Reading a minibinder's interface with 4-oxalocrotonate tautomerase

The surface of 4-oxalocrotonate tautomerase covered by this binder consisted of two helical stretches and their neighboring loops. It was rich in alanine, whose small side chain leaves the nearby backbone within reach, and it also carried several charged residues.

Target sequence: MPYLQFDTDFEILDAAAAGFERAVAELYAEQMDADTSYTAVAIRDDLSIHLGRAEDERTVVLKADIRRGRTDERKRNLALAIMDLVAASFNVPAENQKVVFTEHDGNQMMGSDRVGEDWSETE

Starting minibinder, 90 residues: MTVKEILKLLIKMVDEDLEDEEYRQEFKEGVQEVNPKATDADLEQLLDNMAGAKKNGFSDEKILKFNKYFVEQLLGQPTDIIELYKEVNQ

Predicted starting complex, target first:
């Protein structure tokens, strides 16, 4: 049920965007023990973004809306893995990236066919 | 070129030289024969991104893994590029 929104200050062409979105969904499923069919990935490119340490170089910010229940360790590992994927995909070094998690009670995240629940290791 | 031959060429380029103009042209022509909708701009974006990753010290396997779906998008079909990479590097 996650919604992963990538904000970039550079343009991403459609084929690159489509490939990256699928790679992120697969990485999320692997790291978070989740089903790719319920993972939404969005890109907003060509935004105005300032990160002081980036010194006018490319910047990526991930806003990750996820269900409550994963450990801080899982979230940290996901963030590092996604920063690697971003760095290798768009040549944005990890120091030019930010990841922000927002956790929701599981029943606040829905698809047409189900209402979510908090995540647990037995899912 | 077959999809397998295109993928072998890409693996060779990642190992040897992602900026070689003759290799780039051969790759782009091969992909466009399989998928005429793949544009030069999209193909150059893939190769530039991979070249940048190589310069930044990412391993060949990571570069191929992280760009697998971009390659599939350009070919218009699924690929076994990671399996092929492991096969040619036995």
């Amino acid at each position: 049920m996650p919604y992963l929104q990538f904000d970039t200050d550079f343009e991403i062409l459609d084929a690159a965007a489509a490939g990256f979105e699928r790679a992120v969904a697969e990485l999320y499923a692997e790291q978070m023990d989740a089903d790719t069919s319920y993972t939404a990935v969005a890109i907003r490119d060509d935004l105005s973004i300032h990160l002081g340490r980036a010194e006018d170089e490319r910047t990526v910010v991930l806003k990750a809306d996820i269900r409550r229940g994963r450990t801080d360790e899982r979230k940290r590992n996901l963030a590092l893995a996604i920063m690697d994927l971003v760095a290798a995909s768009f040549n944005v070094p990890a120091e030019n990236q930010k990841v922000v998690f927002t956790e929701h009670d599981g029943n606040q995240m829905m698809g047409s066919d189900r209402v979510g629940e908090d995540w647990s290791e037995t899912e | 070129m077959t999809v397998k031959e295109i993928l072998k060429l890409l693996i060779k380029m990642v190992d040897e030289d992602l900026e070689d103009e003759e290799y780039r042209q051969e790759f782009k022509e091969g992909v466009q024969e399989v998928n005429p909708k793949a544009t030069d701009a999209d193909l150059e974006q893939l190769l530039d991104n991979m070249a940048g990753a190589k310069k930044n010290g990412f391993s060949d396997e990571k570069i191929l893994k992280f760009n697998k779906y971009f390659v599939e998008q350009l070919l218009g079909q699924p690929t076994d590029i990671i399996e092929l990479y492991k096969e040619v590097n036995q």

The binder approached with its third and fourth helices and the loop between them, covering the target from about L13 to E26 and from D84 to N91. All structures and changes in binding described here were computed, not measured. Each mutant was built on the best design so far and compared with it, and only mutations that improved the prediction were carried forward.

1. F70->W enlarged a residue on the binder's fourth helix that rested against target A15 and A16. The predicted effect on binding, judged against the starting design, was neutral. Tryptophan kept those contacts and reached target F90, while binder N67 gained a hydrogen bond to target S89. The extra contact brought no evident benefit, and phenylalanine stayed.

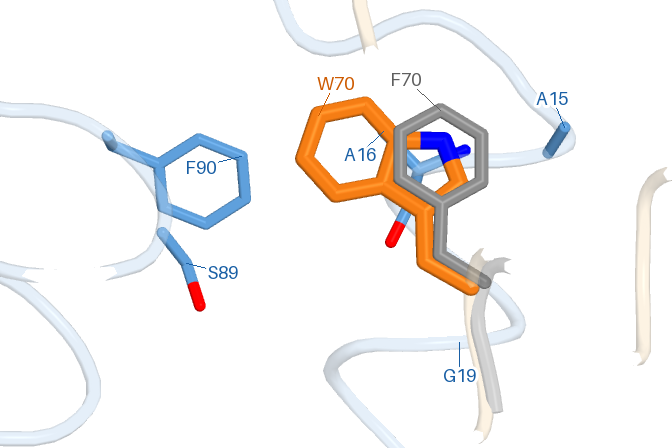
F70->W near target A15, A16, G19, S89 and F90, with the old side chain gray, the new one orange and the target residues blue. In every panel, a dashed line is a polar contact in that particular model; the text follows the consensus of the predictions, so the two can differ.

2. Q73->E put a negative charge on a fourth-helix residue that touched target A15 and A18. Predicted affinity improved, and the mutation was kept. Glutamate stayed against A18 and formed a salt bridge with target R22. Since glutamine and glutamate are nearly the same size, the charge pairing may have helped here, though that need not mean the position required an acid.

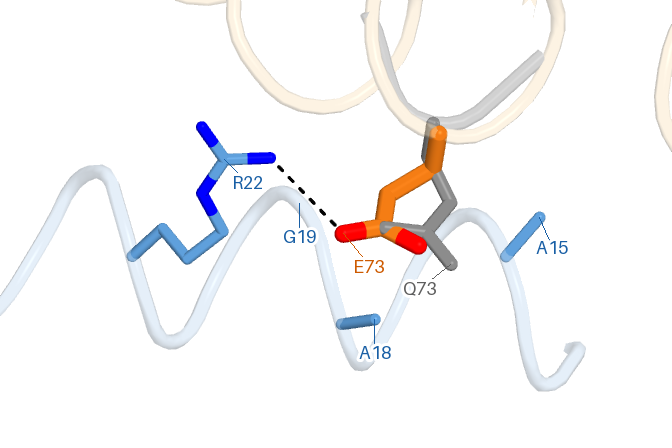
Q73->E beside target A15, A18, G19 and R22.

3. A53->R replaced a third-helix alanine that sat against target A88 and hydrogen-bonded through its backbone to target N91. The mutation was expected to weaken the complex greatly and was dropped. Arginine still reached both residues, but binder N49 lost its packing against target S89, as did binder F58 against target A87. The long side chain probably crowded its neighbors.

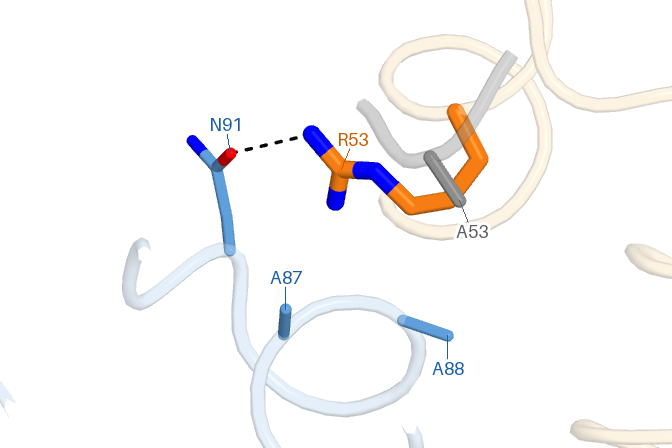
A53->R beside target A87, A88 and N91.

4. F66->I + Y69->D removed two rings from the fourth helix. F66 had touched target L85 and A88, while Y69 lay across G19, R22, A23 and E26, hydrogen-bonding to the last. With both mutations, binding was predicted to be poorer, so neither was kept. Isoleucine held the old contacts and added target S89. Aspartate formed a salt bridge with R22 but sat near the similarly charged E26. Repulsion and lost ring packing were plausible costs, though the pairing left the blame unresolved.

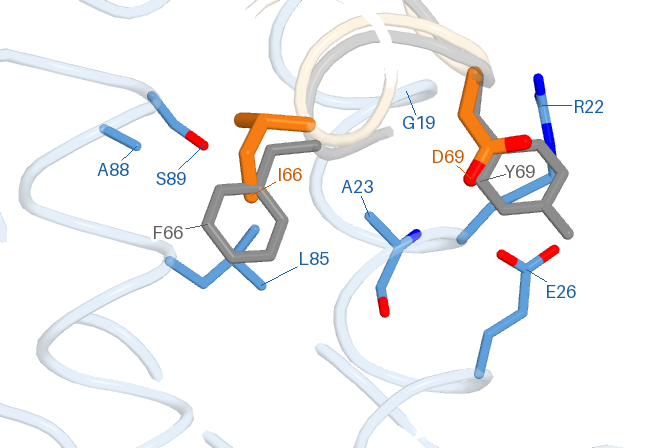
F66->I + Y69->D among target G19, R22, A23, E26, L85, A88 and S89.

5. F70->T put a small polar residue in place of the ring on target A15 and A16. Modelled affinity rose above that of the best design so far, and threonine was carried forward. It touched the same alanines, while on the third helix binder D42 gained hydrogen bonds to the target backbone at D14 and A15, and Q45 did so at E11. The smaller residue may have let that helix settle closer.

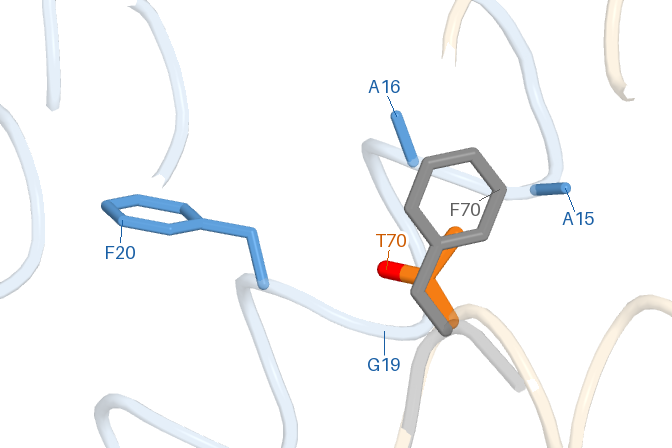
F70->T beside target A15, A16, G19 and F20.

6. T70->H + E73->L changed the threonine on target A15 and A16 and the glutamate that touched A15 and A18 and paired with R22. The computed effect on binding was a large reduction, and both were discarded. Histidine hydrogen-bonded to the backbone of A16, but leucine touched only A18, and the recently gained bonds from binder D42 and Q45 disappeared. Renewed bulk at position 70 may have contributed, although neither mutation was tested alone.

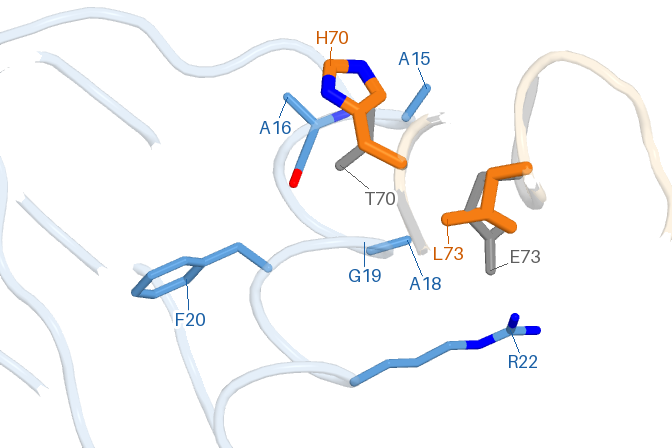
T70->H + E73->L near target A15, A16, A18 and R22.

7. N49->D added a charge to a third-helix residue that leaned on target S89 and hydrogen-bonded to its backbone. Predicted affinity was essentially unchanged, so asparagine remained. Aspartate gave up S89 for a salt bridge with target R58, while its own backbone still bonded to target N91. The gain and loss appeared to cancel.

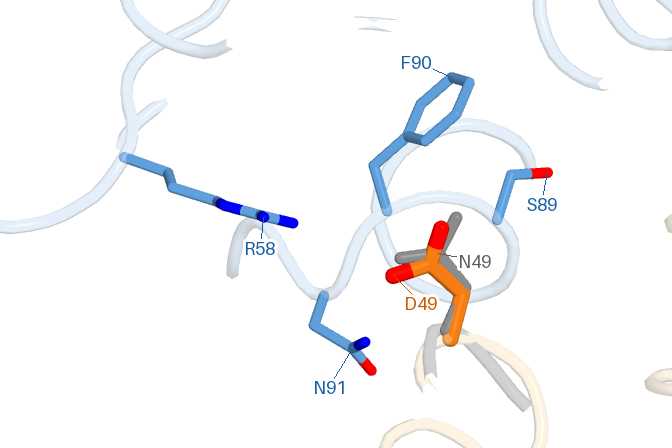
N49->D with target R58, S89, F90 and N91.

8. F66->T + N67->H altered neighbors on the fourth helix, where F66 lay against target D84, L85 and A88, and N67 only grazed A88. The pair was expected to strengthen the complex, and both were kept. Threonine sat against A88 and S89, while histidine touched S89 and hydrogen-bonded to the backbone of A88. Binder N49 let go of S89, and A53 of A88. The fourth helix seemed to take over this patch from the third, but neither mutation could be credited alone.

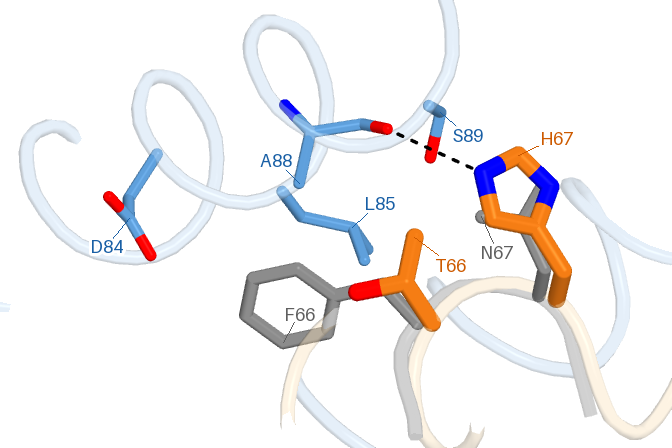
F66->T + N67->H beside target D84, L85, A88 and S89.

9. E73->Y exchanged the glutamate contacting target A15, A18 and R22 for an aromatic residue. With tyrosine there, binding was predicted to be comparable, and glutamate stayed. The ring spread over target D14, A15 and A18, and binder T70 traded its contact with A16 for a hydrogen bond to the backbone of A15. These changes may have offset the missing salt bridge.

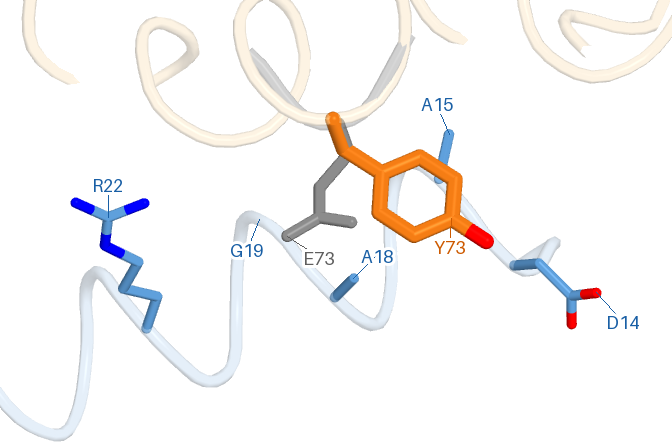
E73->Y near target D14, A15, A18 and R22.

10. F58->K replaced the ring in the binder's loop that covered target A87 and A88. Modelled affinity held level, and the mutation was not adopted. Lysine touched only A88. Its hydrocarbon stem may have stood in for part of the ring, or the A87 contact may have mattered little.

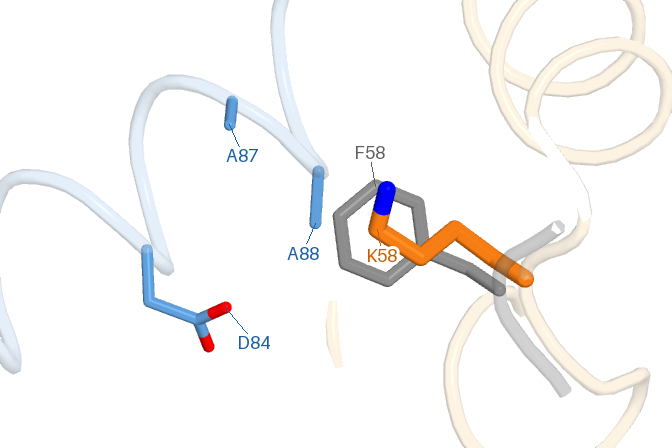
F58->K beside target D84, A87 and A88.

11. K62->E reversed the charge of a fourth-helix residue that formed a salt bridge with target D84. The predicted effect on binding was neutral, leaving lysine in place. Glutamate made no lasting contact with the target, and binder N49 lost its backbone bond to target N91. Salt bridges open to water often contribute little, which may have been the case here.

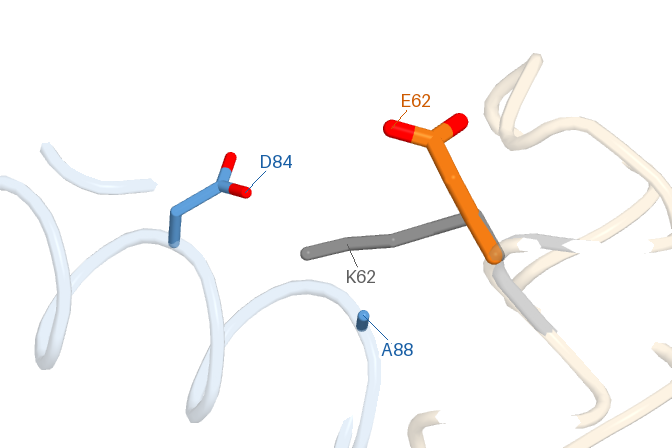
K62->E with target D84 and A88.

12. D42->N removed the charge from the third-helix residue that touched target A15 and bonded to the backbone of D14 and A15. Computed affinity was about the same, so aspartate stayed. Asparagine preserved those interactions and also touched target L13. This suggested that hydrogen bonding, which either side chain can supply, counted for more than charge.

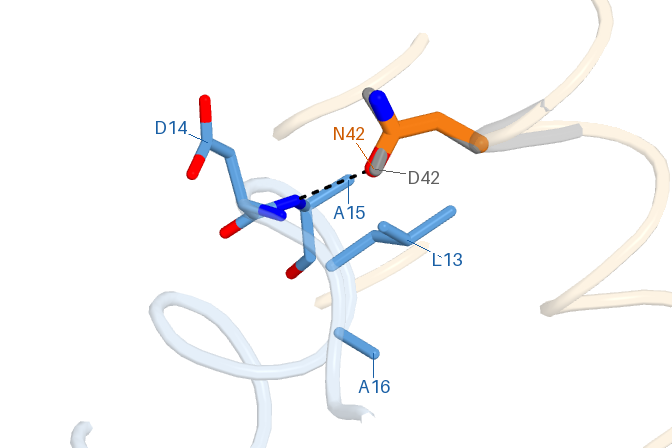
D42->N beside target L13, D14, A15 and A16.

13. E73->K reversed the charge of the residue lying on target A15 and A18 and paired with R22. The mutation was expected to leave the complex about as stable, and it was not kept. Lysine lost the salt bridge but still rested on both alanines. The bridge therefore looked dispensable in this design, and the contacts did not explain why glutamate had earlier beaten glutamine yet only tied with lysine.

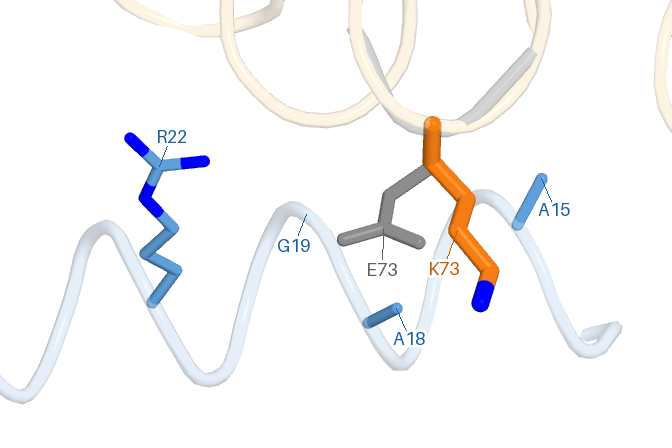
E73->K near target A15, A18, G19 and R22.

14. L74->Y enlarged a fourth-helix residue that touched target A15. With this mutation, binding was predicted to be poorer, and leucine remained. Tyrosine still reached A15, but binder D42 lost both its packing there and its hydrogen bonds to the backbone of D14 and A15. The ring probably displaced D42 without offering anything in return.

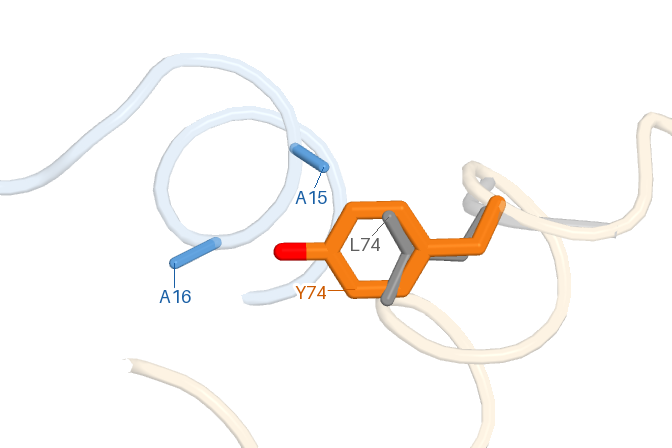
L74->Y beside target A15 and A16.

15. T66->S trimmed a methyl group from the residue against target A88 and S89. Predicted affinity matched that of the best design so far, which kept its threonine. Serine only skimmed the target, while binder A53 regained contact with A88. Close packing at position 66 was apparently either unnecessary or easy to make up nearby.

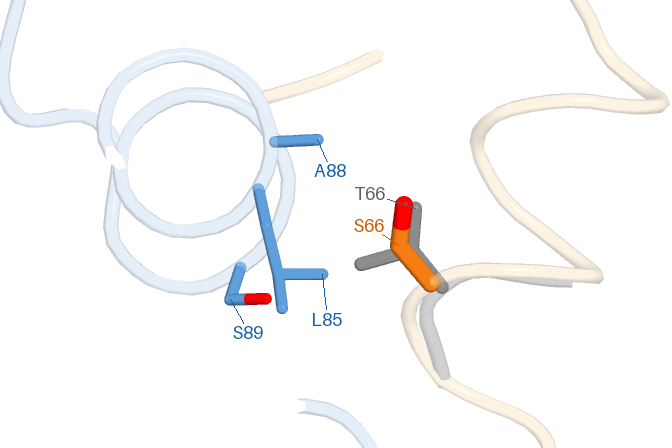
T66->S with target L85, A88 and S89.

16. A53->Y + E73->Q changed the alanine whose backbone bonded to target N91 and the glutamate contacting target A15, A18 and R22. The modelled effect on binding was a reduction, and the pair was dropped. Tyrosine lost the backbone bond and scarcely reached N91, while glutamine kept the alanine contacts without the salt bridge. Either could have been responsible, since bulk at 53 and glutamine at 73 had each ranked lower before.

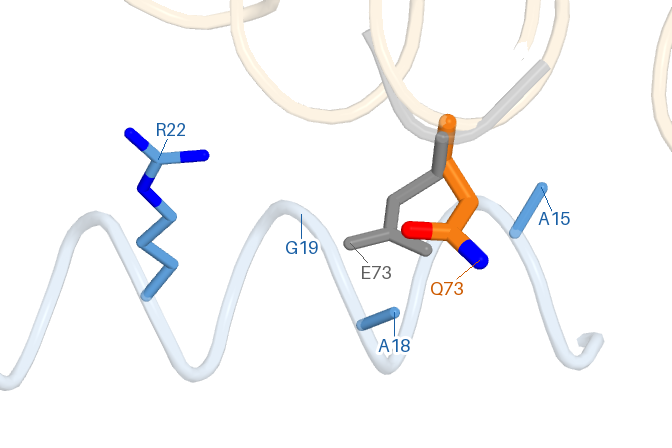
E73->Q beside target A15, A18, G19 and R22.

17. G52->A added a methyl group to a third-helix residue that had only brushed target N91. Predicted affinity hardly moved, and glycine stayed. Alanine settled against N91, but the backbones of binder N49 and A53 lost their hydrogen bonds to it. Better packing seemed to come at the price of polar contacts.

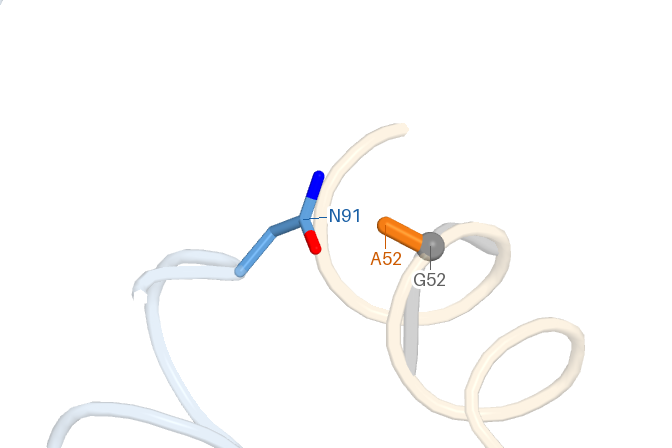
G52->A next to target N91.

18. F58->W + L74->I changed the loop residue over target A87 and A88 and the leucine on target A15. The pair was expected to leave the strength of the complex unchanged and was not adopted. Tryptophan covered target D84 and A88, while isoleucine nearly lost touch with A15. The salt bridge from binder K62 to D84 disappeared, and another formed between binder K68 and target E26. These shifts may have balanced out.

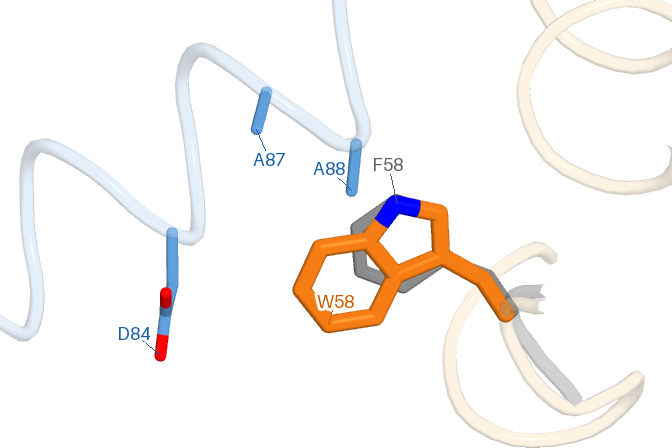
F58->W beside target D84, A87 and A88.

19. Q45->L replaced a third-helix glutamine that lay against target L13 and hydrogen-bonded to the backbone of E11 and L13. Computed affinity was retained without a gain, so glutamine remained. Leucine kept only the packing, binder D42 lost its bond to target D14, and binder A53 again touched target A88. A more hydrophobic contact with L13 may have compensated for the lost bonds.

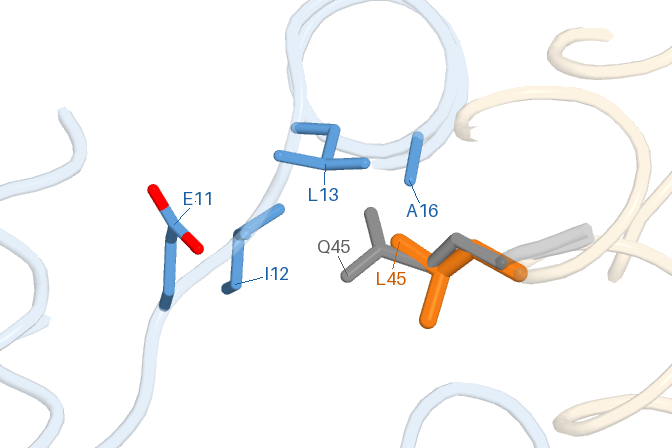
Q45->L near target E11, I12, L13 and A16.

The best design overall was mutant 8, which carried F66->T + N67->H + F70->T + Q73->E. It was predicted to bind far better than the starting design, and its interface was modelled with confidence.

Final sequence: MTVKEILKLLIKMVDEDLEDEEYRQEFKEGVQEVNPKATDADLEQLLDNMAGAKKNGFSDEKILKTHKYTVEELLGQPTDIIELYKEVNQ

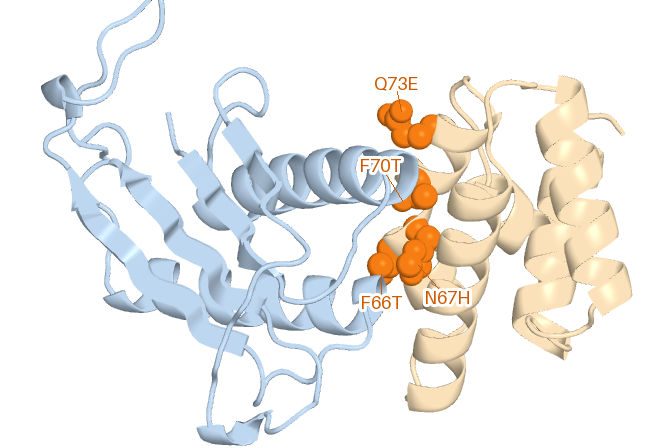
The whole final complex, with the target pale blue, the binder pale orange and the side chains that differ from the start as orange spheres.

Against this target, the predictions favored modestly sized side chains that fitted over its alanines and left room for hydrogen bonds to its backbone. Around target A15 and A16, that meant threonine at binder position 70, leucine at 74, and a hydrogen-bonding aspartate or asparagine at 42. At target A88 and S89, it meant a small threonine or serine at 66 together with histidine at 67.

Binder Y69 spanned target G19 to E26 and looked worth keeping, although it was only changed as part of a pair. Binder E72 and E73 both paired with target R22, yet tyrosine or lysine served about as well at 73. Positions 45, 49, 52, 58 and 62 tolerated the substitutions tried.

The predictions argued against bulk at binder position 53 and tyrosine at 74, and, less certainly, against an acid at 69 near target E26 and histidine at 70 combined with leucine at 73. In several of these mutants, the new side chain still touched the target while its neighbors lost their hold.